# Nanobody design against a Rhodobacterales antibiotic biosynthesis monooxygenase

The starting design is a 113-residue nanobody (VHH) modelled against an antibiotic biosynthesis monooxygenase from Rhodobacterales. Nothing was measured: all structures and effects on binding are computed.

Target, possibly a single domain of the protein: MFARITHYKMKEDSIAAATTLLEELKPQIMAMPGVVHFINAMDETGAGYVVSVVDSKETSDANNETVQAMWGQFAGFLEQPPTPEGFDVIADWHN

Starting nanobody: QVQLQESGGGLVQAGGSLRLSCAASGNIVSKTDMGWYRQAPGKEREFVAAIYVNGALLYADSVKGRFTISRDNAKNTVYLQMNSLKPEDTAVYYCASPLGRYWGQGTQVTVSS

In silico complex, binder last:
């Protein structure tokens, strides 16, 4: 499994609109090939991150174009482009 | 392996203009967000402008109305038109795709007062 952690900063006055757009995109996000987990966490200032876990790095790379197009829909809400990092998953534990 | 190469930097008087170009060695300009970043001596690298895959544009507040990012997908090239240049714009300018993790080597822009 491969994880992408993407840090972002939304403009504070855009948080409500950005959250609405995220809800509208849920079907497209959950339809992306190989998605195991999707977590989006944000504080009251609009600083946040997405954790996306997919079945392989190859799947993550193949999804890149779709993911970047989705981030483009948030461009008016962002202070700057998101900052992604990629990691191999070494443990994935659930209750 | 994709490489990004910036060009068009140089010395210019305050109030002048420059156009930077970023040529990609692979067919990536239509497939990833592209952007310009800059780093002045003793400062951290900062965001300047971006163009997303869907064509959306984003500018740092310090350059809005003065700088314009554009792309030519057929030439696999991204541009930064810099107008009304100020001494504070002096920096090494980098072409990049942070989501795609491609970075150029940089081109120096020097704005004299």
């Amino acid at each position: 499994m491969f994880a992408r952690i993407t840090h972002y900063k939304m403009k504070e006055d855009s948080i409500a609109a950005a959250t609405t757009l995220l809800e509208e995109l849920k079907p497209q996000i959950m339809a992306m090939p190989g998605v195991v987990h999707f977590i989006n966490a944000m504080d009251e200032t609009g600083a946040g991150y997405v954790v996306s876990v997919v079945d392989s790095k190859e799947t993550s790379d193949a999804n890149n174009e779709t993911v970047q197009a989705m981030w483009g829909q948030f461009a008016g809400f962002l202070e700057q482009p998101p900052t992604p990092e990629g990691f191999d998953v070494i443990a994935d534990w659930h209750n | 392996q994709v490489q990004l190469q910036e060009s068009g930097g140089g010395l210019v008087q305050a109030g002048g203009s420059l156009r930077l170009s970023c040529a990609a060695s692979g067919n990536i300009v239509s497939k990833t967000d592209m952007g310009w970043y800059r780093q002045a001596p003793g400062k951290e690298r900062e965001f300047v402008a971006a163009i997303y895959v869907n064509g959306a544009l984003l500018y740092a507040d310090s350059v809005k109305g003065r700088f314009t990012i554009s792309r030519d997908n057929a030439k696999n090239t991204v541009y930064l038109q810099m107008n009304s240049l100020k001494p504070e714009d002096t920096a090494v300018y980098y072409c990049a795709s942070p989501l795609g993790r491609y970075w150029g080597q940089g081109t120096q822009v020097t704005v004299s007062s």

Numbering is sequential along each chain, with no antibody scheme. The nanobody sits against a target helix and the loop that follows it. In CDR1, K31 meets target E65, while T32 and the backbone of D33 hydrogen-bond to target Q68. In CDR2, Y52 lies against target W71, G72 and A75, with V53 on target A69 and N54 on target G72.

Nanobody L58 and framework F47 rest on the target loop around Q80 and P81, and L99 of CDR3 reaches target Q68 and P84. Framework K64 sits near another positive charge, target K11. Each trial mutates the incumbent, the best design so far, and is compared with it.

## Trial 1: position 57

Changing L to F at position 57 is predicted to weaken binding, so the starting design remains the incumbent. This CDR2 leucine only grazes target A75, and with phenylalanine the nanobody cannot be placed reliably. So marginal a contact does not explain the loss.

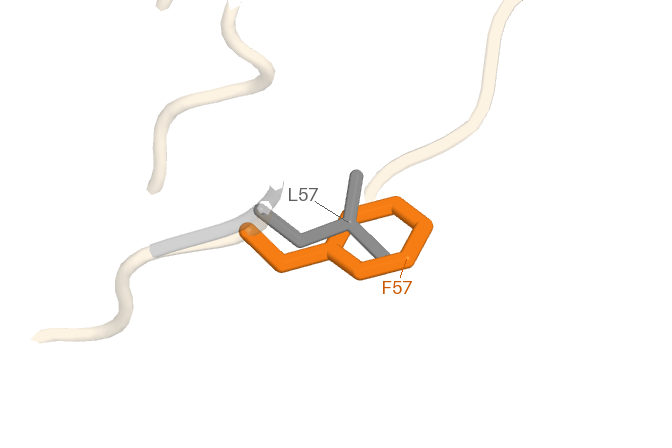
L to F at position 57, with no target residue near enough to draw; close-ups show the old side chain in gray, the new in orange and target residues in blue. These views use one predicted model apiece and draw its polar contacts as dashes; a bond that most other predictions lack is treated as absent in the text.

## Trial 2: position 33

With D to V at position 33, computed binding goes up, and the variant becomes the incumbent. The hydrogen bond to target Q68 comes from the CDR1 backbone, so it survives. Nanobody K31 gains a salt bridge to target E65, A50 reaches target P81, and T32 trades its hydrogen bond to Q68 for packing. Nanobody V53 and L58 lose touch with target A69 and P81, respectively. Valine may suit this spot because it avoids partly burying a charge near a proline ring.

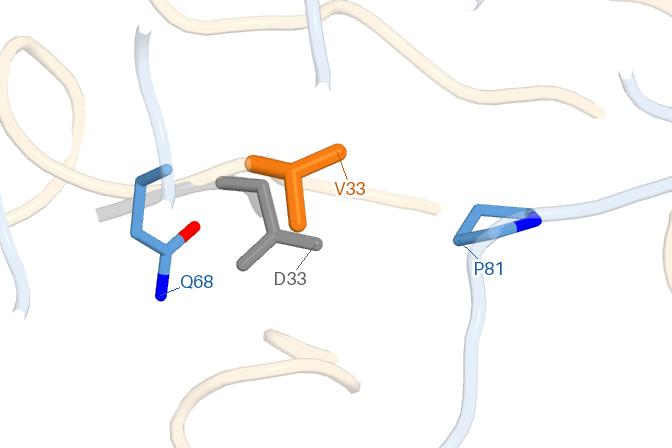
D to V at position 33, with target Q68 and P81.

## Trial 3: position 52

Y to R at position 52 is predicted to weaken binding sharply and is dropped. In the incumbent, the CDR2 tyrosine covers target W71, G72, A75 and P81, whereas the arginine variant has no dependable placement. A flexible, charged chain is probably a poor substitute for a ring on this largely nonpolar patch.

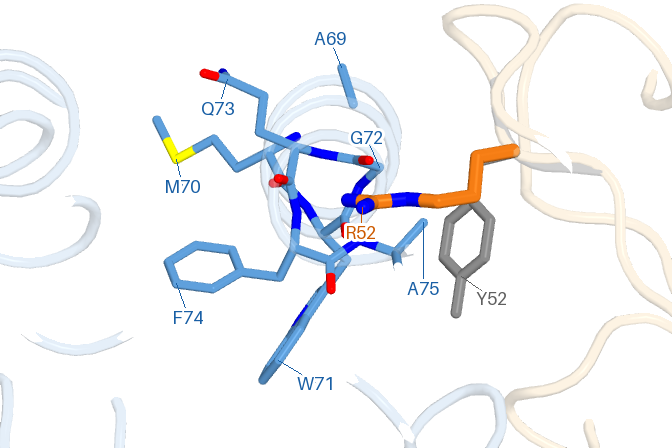
Y to R at position 52, laid onto the earlier design's pose, with target residues A69 through A75.

## Trial 4: position 58

Computed binding falls steeply with L to Y at position 58, and the incumbent stays. The CDR2 leucine rests against target L78 and Q80, but with tyrosine the binding mode becomes uncertain. The ring may be too large for the space beside this loop.

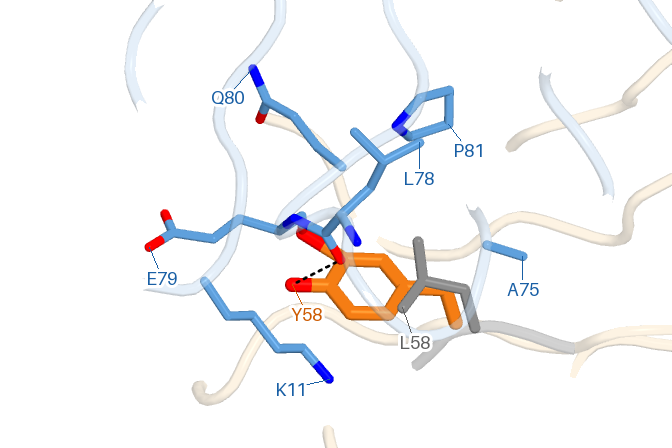
L to Y at position 58, with target K11, A75 and L78 through P81.

## Trial 5: position 52

Y to A at position 52 brings a large drop in computed binding and is not kept. The tyrosine's hold on target W71, G72, A75 and P81 gives way to an unsettled complex. Alanine carries no charge, so the missing ring alone seems enough to do the damage.

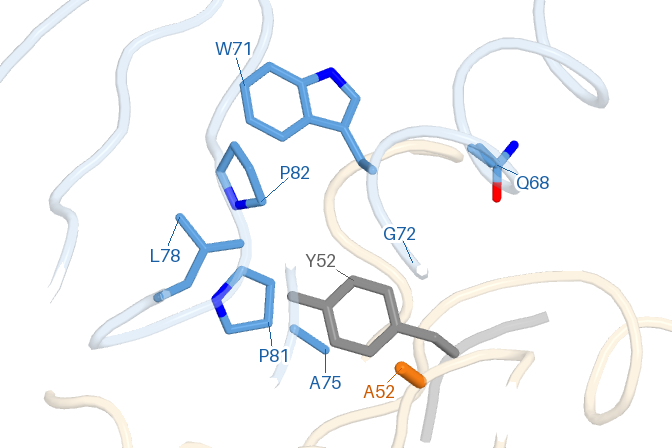
Y to A at position 52, with target residues including W71, G72, A75 and P81.

## Trial 6: position 31

Replacing K with S at position 31 is predicted to weaken binding, so lysine stays. Serine still touches target E65 from CDR1, but it is short and neutral and cannot make lysine's salt bridge. That lost attraction is the likely cost.

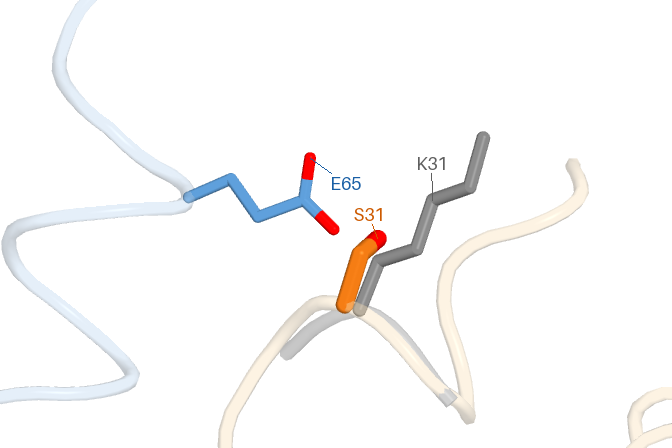
K to S at position 31, with target E65.

## Trial 7: position 99

L to F at position 99 is predicted to strengthen binding, and it joins V33 in the new incumbent. Both CDR3 side chains contact target Q68, W71, P82 and P84. The broader aromatic face plausibly fits the tryptophan and prolines more closely. Nanobody V33 also gains packing with target Q68, and V53 regains target A69. The salt bridge from K31 to target E65 disappears, so the design can improve without it.

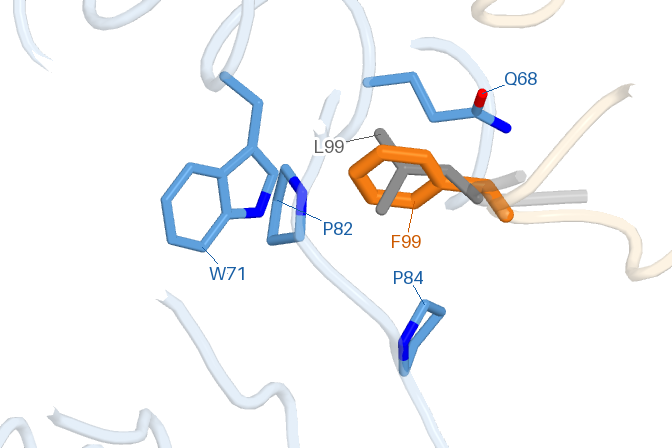
L to F at position 99, with target Q68, W71, P82 and P84.

## Trial 8: position 58

Computed binding goes up with L to N at position 58, which is carried forward. Leucine only leaned on target L78 and Q80, whereas asparagine hydrogen-bonds to the backbone of target A75 and L78. Backbone groups at the end of a helix often lack partners, and a compact amide appears to serve them better than leucine or bulky tyrosine.

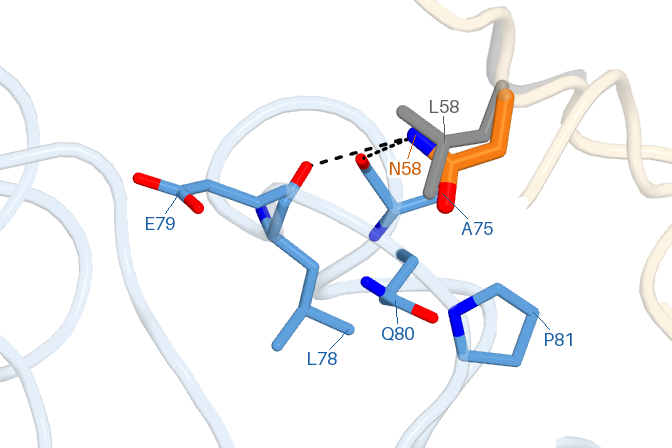
L to N at position 58, with target A75 and L78 through P81.

## Trial 9: position 53

V to R at position 53 lowers computed binding greatly and is discarded. The CDR2 valine sits against target Q68 and A69, while arginine reaches over to form a salt bridge with target E65. Nanobody K31 loses its contact with E65, and V33 its packing with Q68. The new ion pair apparently cannot repay the lost fit along the helix.

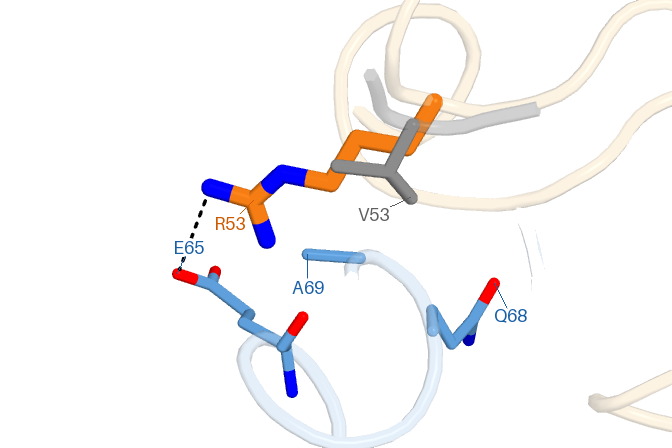
V to R at position 53, with target E65, Q68 and A69.

## Trial 10: position 50

Mutating A to P at position 50 is predicted to weaken binding severely, leaving the incumbent unchanged. Both residues touch target P81, and nanobody K64 is no longer near target K11, so the contacts do not account for the result. Proline, which lacks a backbone NH, may distort the strand leading into the CDR2 loop.

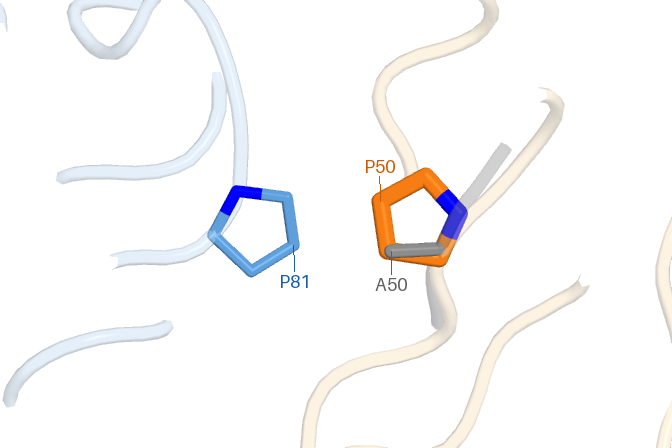
A to P at position 50, with target P81.

## Trial 11: position 52

With Y to L at position 52, computed binding goes far down, and tyrosine is retained. In this incumbent the ring spans target W71, G72, A75, L78 and P81, but the leucine variant finds no convincing position. Hydrophobicity alone seems insufficient without tyrosine's size and flat shape.

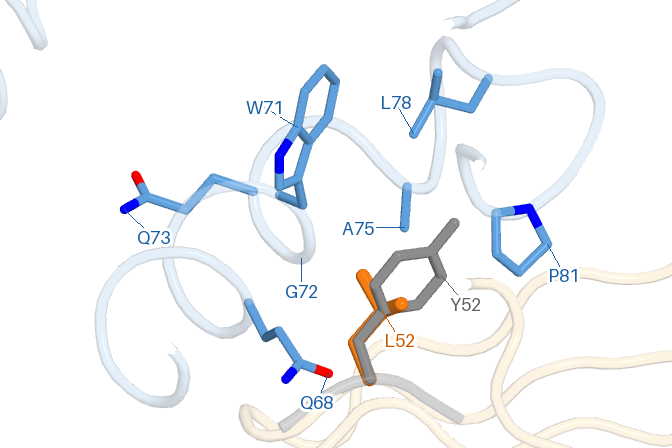
Y to L at position 52, laid onto the earlier design's pose, with target residues including W71, G72, A75, L78 and P81.

## Trial 12: position 32

T to D at position 32 is predicted to weaken binding and is set aside. The incumbent's CDR1 threonine hydrogen-bonds to target Q68. Aspartate keeps that bond and adds packing, but nanobody V53 loses target A69. The cause is unclear, though a negative charge in the vicinity of target E65 may be unfavorable.

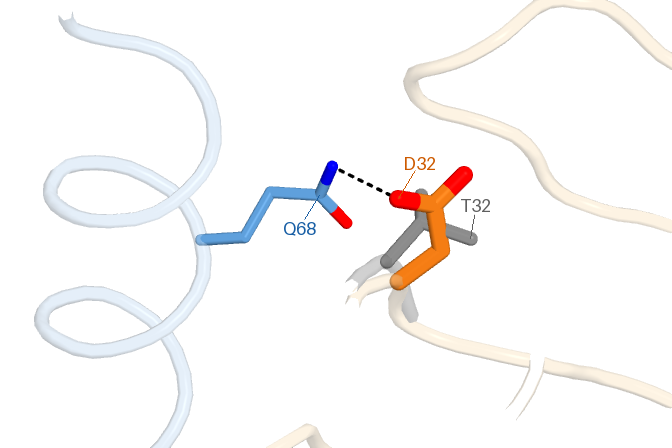
T to D at position 32, with target Q68.

## Trial 13: position 52

Y to Q at position 52 sends computed binding sharply down, so the incumbent stands. Without the ring across target W71, G72, A75, L78 and P81, the complex is again poorly defined. A neutral polar group evidently does not replace the aromatic surface.

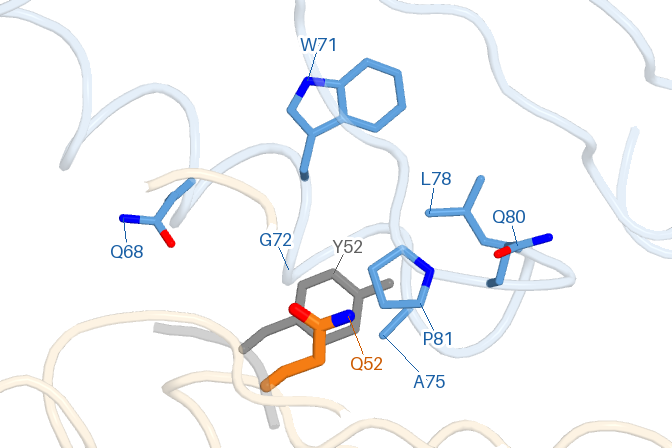
Y to Q at position 52, with target residues including W71, G72, A75, L78 and P81.

## Trial 14: position 54

A large predicted weakening of binding follows N to S at position 54, and asparagine stays. It lies against target G72, where the lack of a side chain lets CDR2 approach the helix closely. Serine makes no lasting contact, probably because it is too short. Nanobody K31 also loses target E65, and both V33 and V53 lose their packing with target Q68.

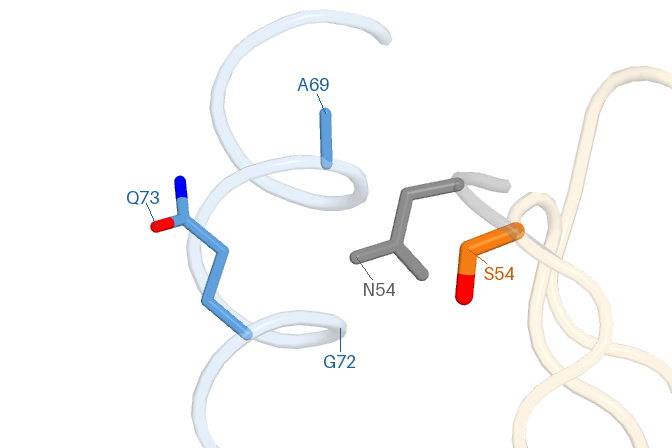
N to S at position 54, with target A69, G72 and Q73.

## Trial 15: position 33

Computed binding goes down with V to A at position 33, which is not adopted. The backbone hydrogen bond to target Q68 remains, but valine's packing with Q68 and P81 is gone. Nanobody K31 and V53 lose their helix contacts, although N54 gains a hydrogen bond to the backbone of target G72. Taken with the aspartate result, this suggests that valine helps by filling space as well as by being uncharged.

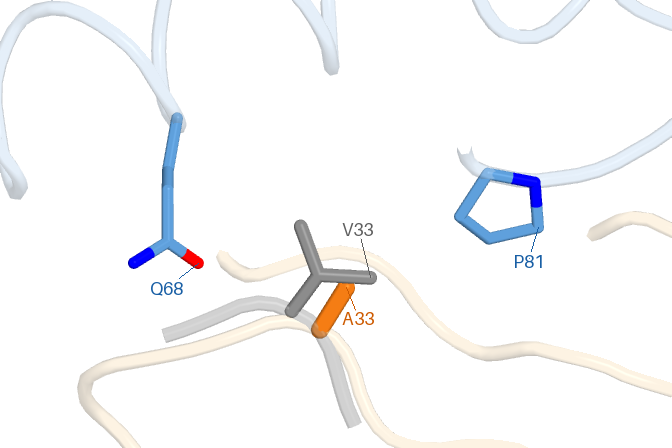
V to A at position 33, with target Q68 and P81.

## Trial 16: position 58

N to V at position 58 is predicted to weaken binding greatly, and the incumbent holds. Valine touches target A75, but its side chain cannot make asparagine's hydrogen bonds to the backbone of A75 and L78. Nanobody V33 loses its packing with target Q68, and V53 with Q68 and A69, while N54 gains a bond to the backbone of target G72. The result supports a preference for a compact polar group here.

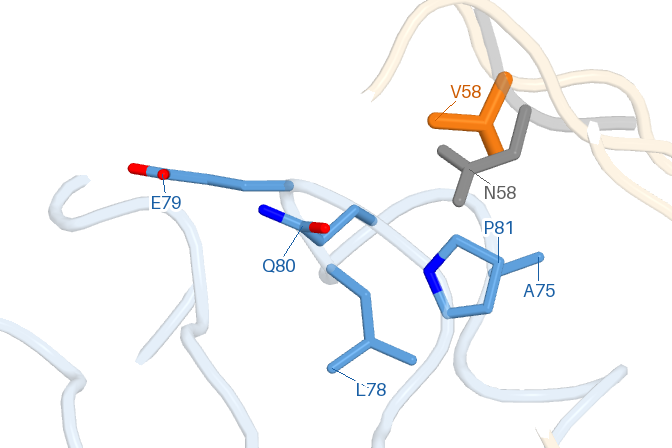
N to V at position 58, with target A75 and L78 through P81.

## Trial 17: position 52

Changing Y to K at position 52 cuts computed binding heavily, so it is dropped. Tyrosine's contacts with target W71, G72, A75, L78 and P81 give way to no trustworthy arrangement. Like the other replacements here, lysine lacks the broad ring this patch appears to need.

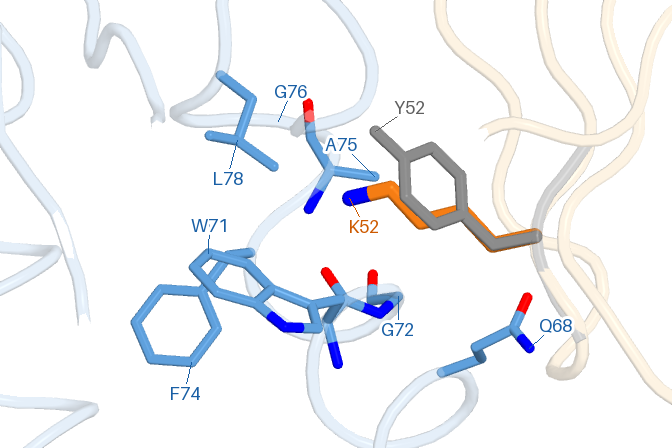
Y to K at position 52, laid onto the earlier design's pose, with target residues including W71, G72, A75 and L78.

## The resulting design

The best design comes from trial 8 and combines D to V at position 33, L to N at position 58 and L to F at position 99. It is predicted to bind far more strongly than the start, with a confidently modelled interface. Beyond the contacts already described, nanobody A56 touches target G72, and R101 hydrogen-bonds to the backbone of target P84.

Final nanobody: QVQLQESGGGLVQAGGSLRLSCAASGNIVSKTVMGWYRQAPGKEREFVAAIYVNGALNYADSVKGRFTISRDNAKNTVYLQMNSLKPEDTAVYYCASPFGRYWGQGTQVTVSS

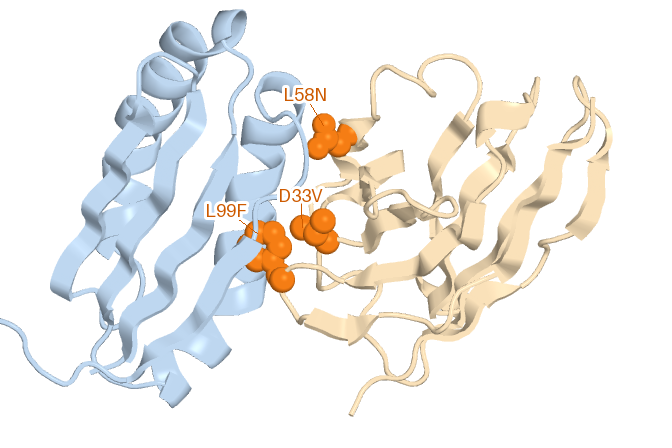
The whole final complex, with the target in pale blue, the nanobody in pale orange and side chains that differ from the start as orange spheres.

## What this target wants from a binder

The predictions favor aromatic rings on the nonpolar surface around target W71. Nanobody Y52, which spans W71, G72, A75, L78 and P81, tolerates none of the replacements tried, though no other aromatic was among them. F99 is preferred to leucine against target W71, P82 and P84.

Around these rings, the predictions favor closely fitting nanobody side chains: V33 between target Q68 and P81, V53 on Q68 and A69, and N54 on G72. N58 supplies hydrogen bonds to the target backbone at A75 and L78. At the edge, K31 near target E65 and T32 on target Q68 are preferred to the alternatives tried.

The predictions argue against aspartate at 32 or 33, proline at 50, phenylalanine at 57, bulky or nonpolar residues at 58, and shorter side chains at 31, 33 or 54. They also disfavor giving up the close fit at position 53 for an arginine salt bridge.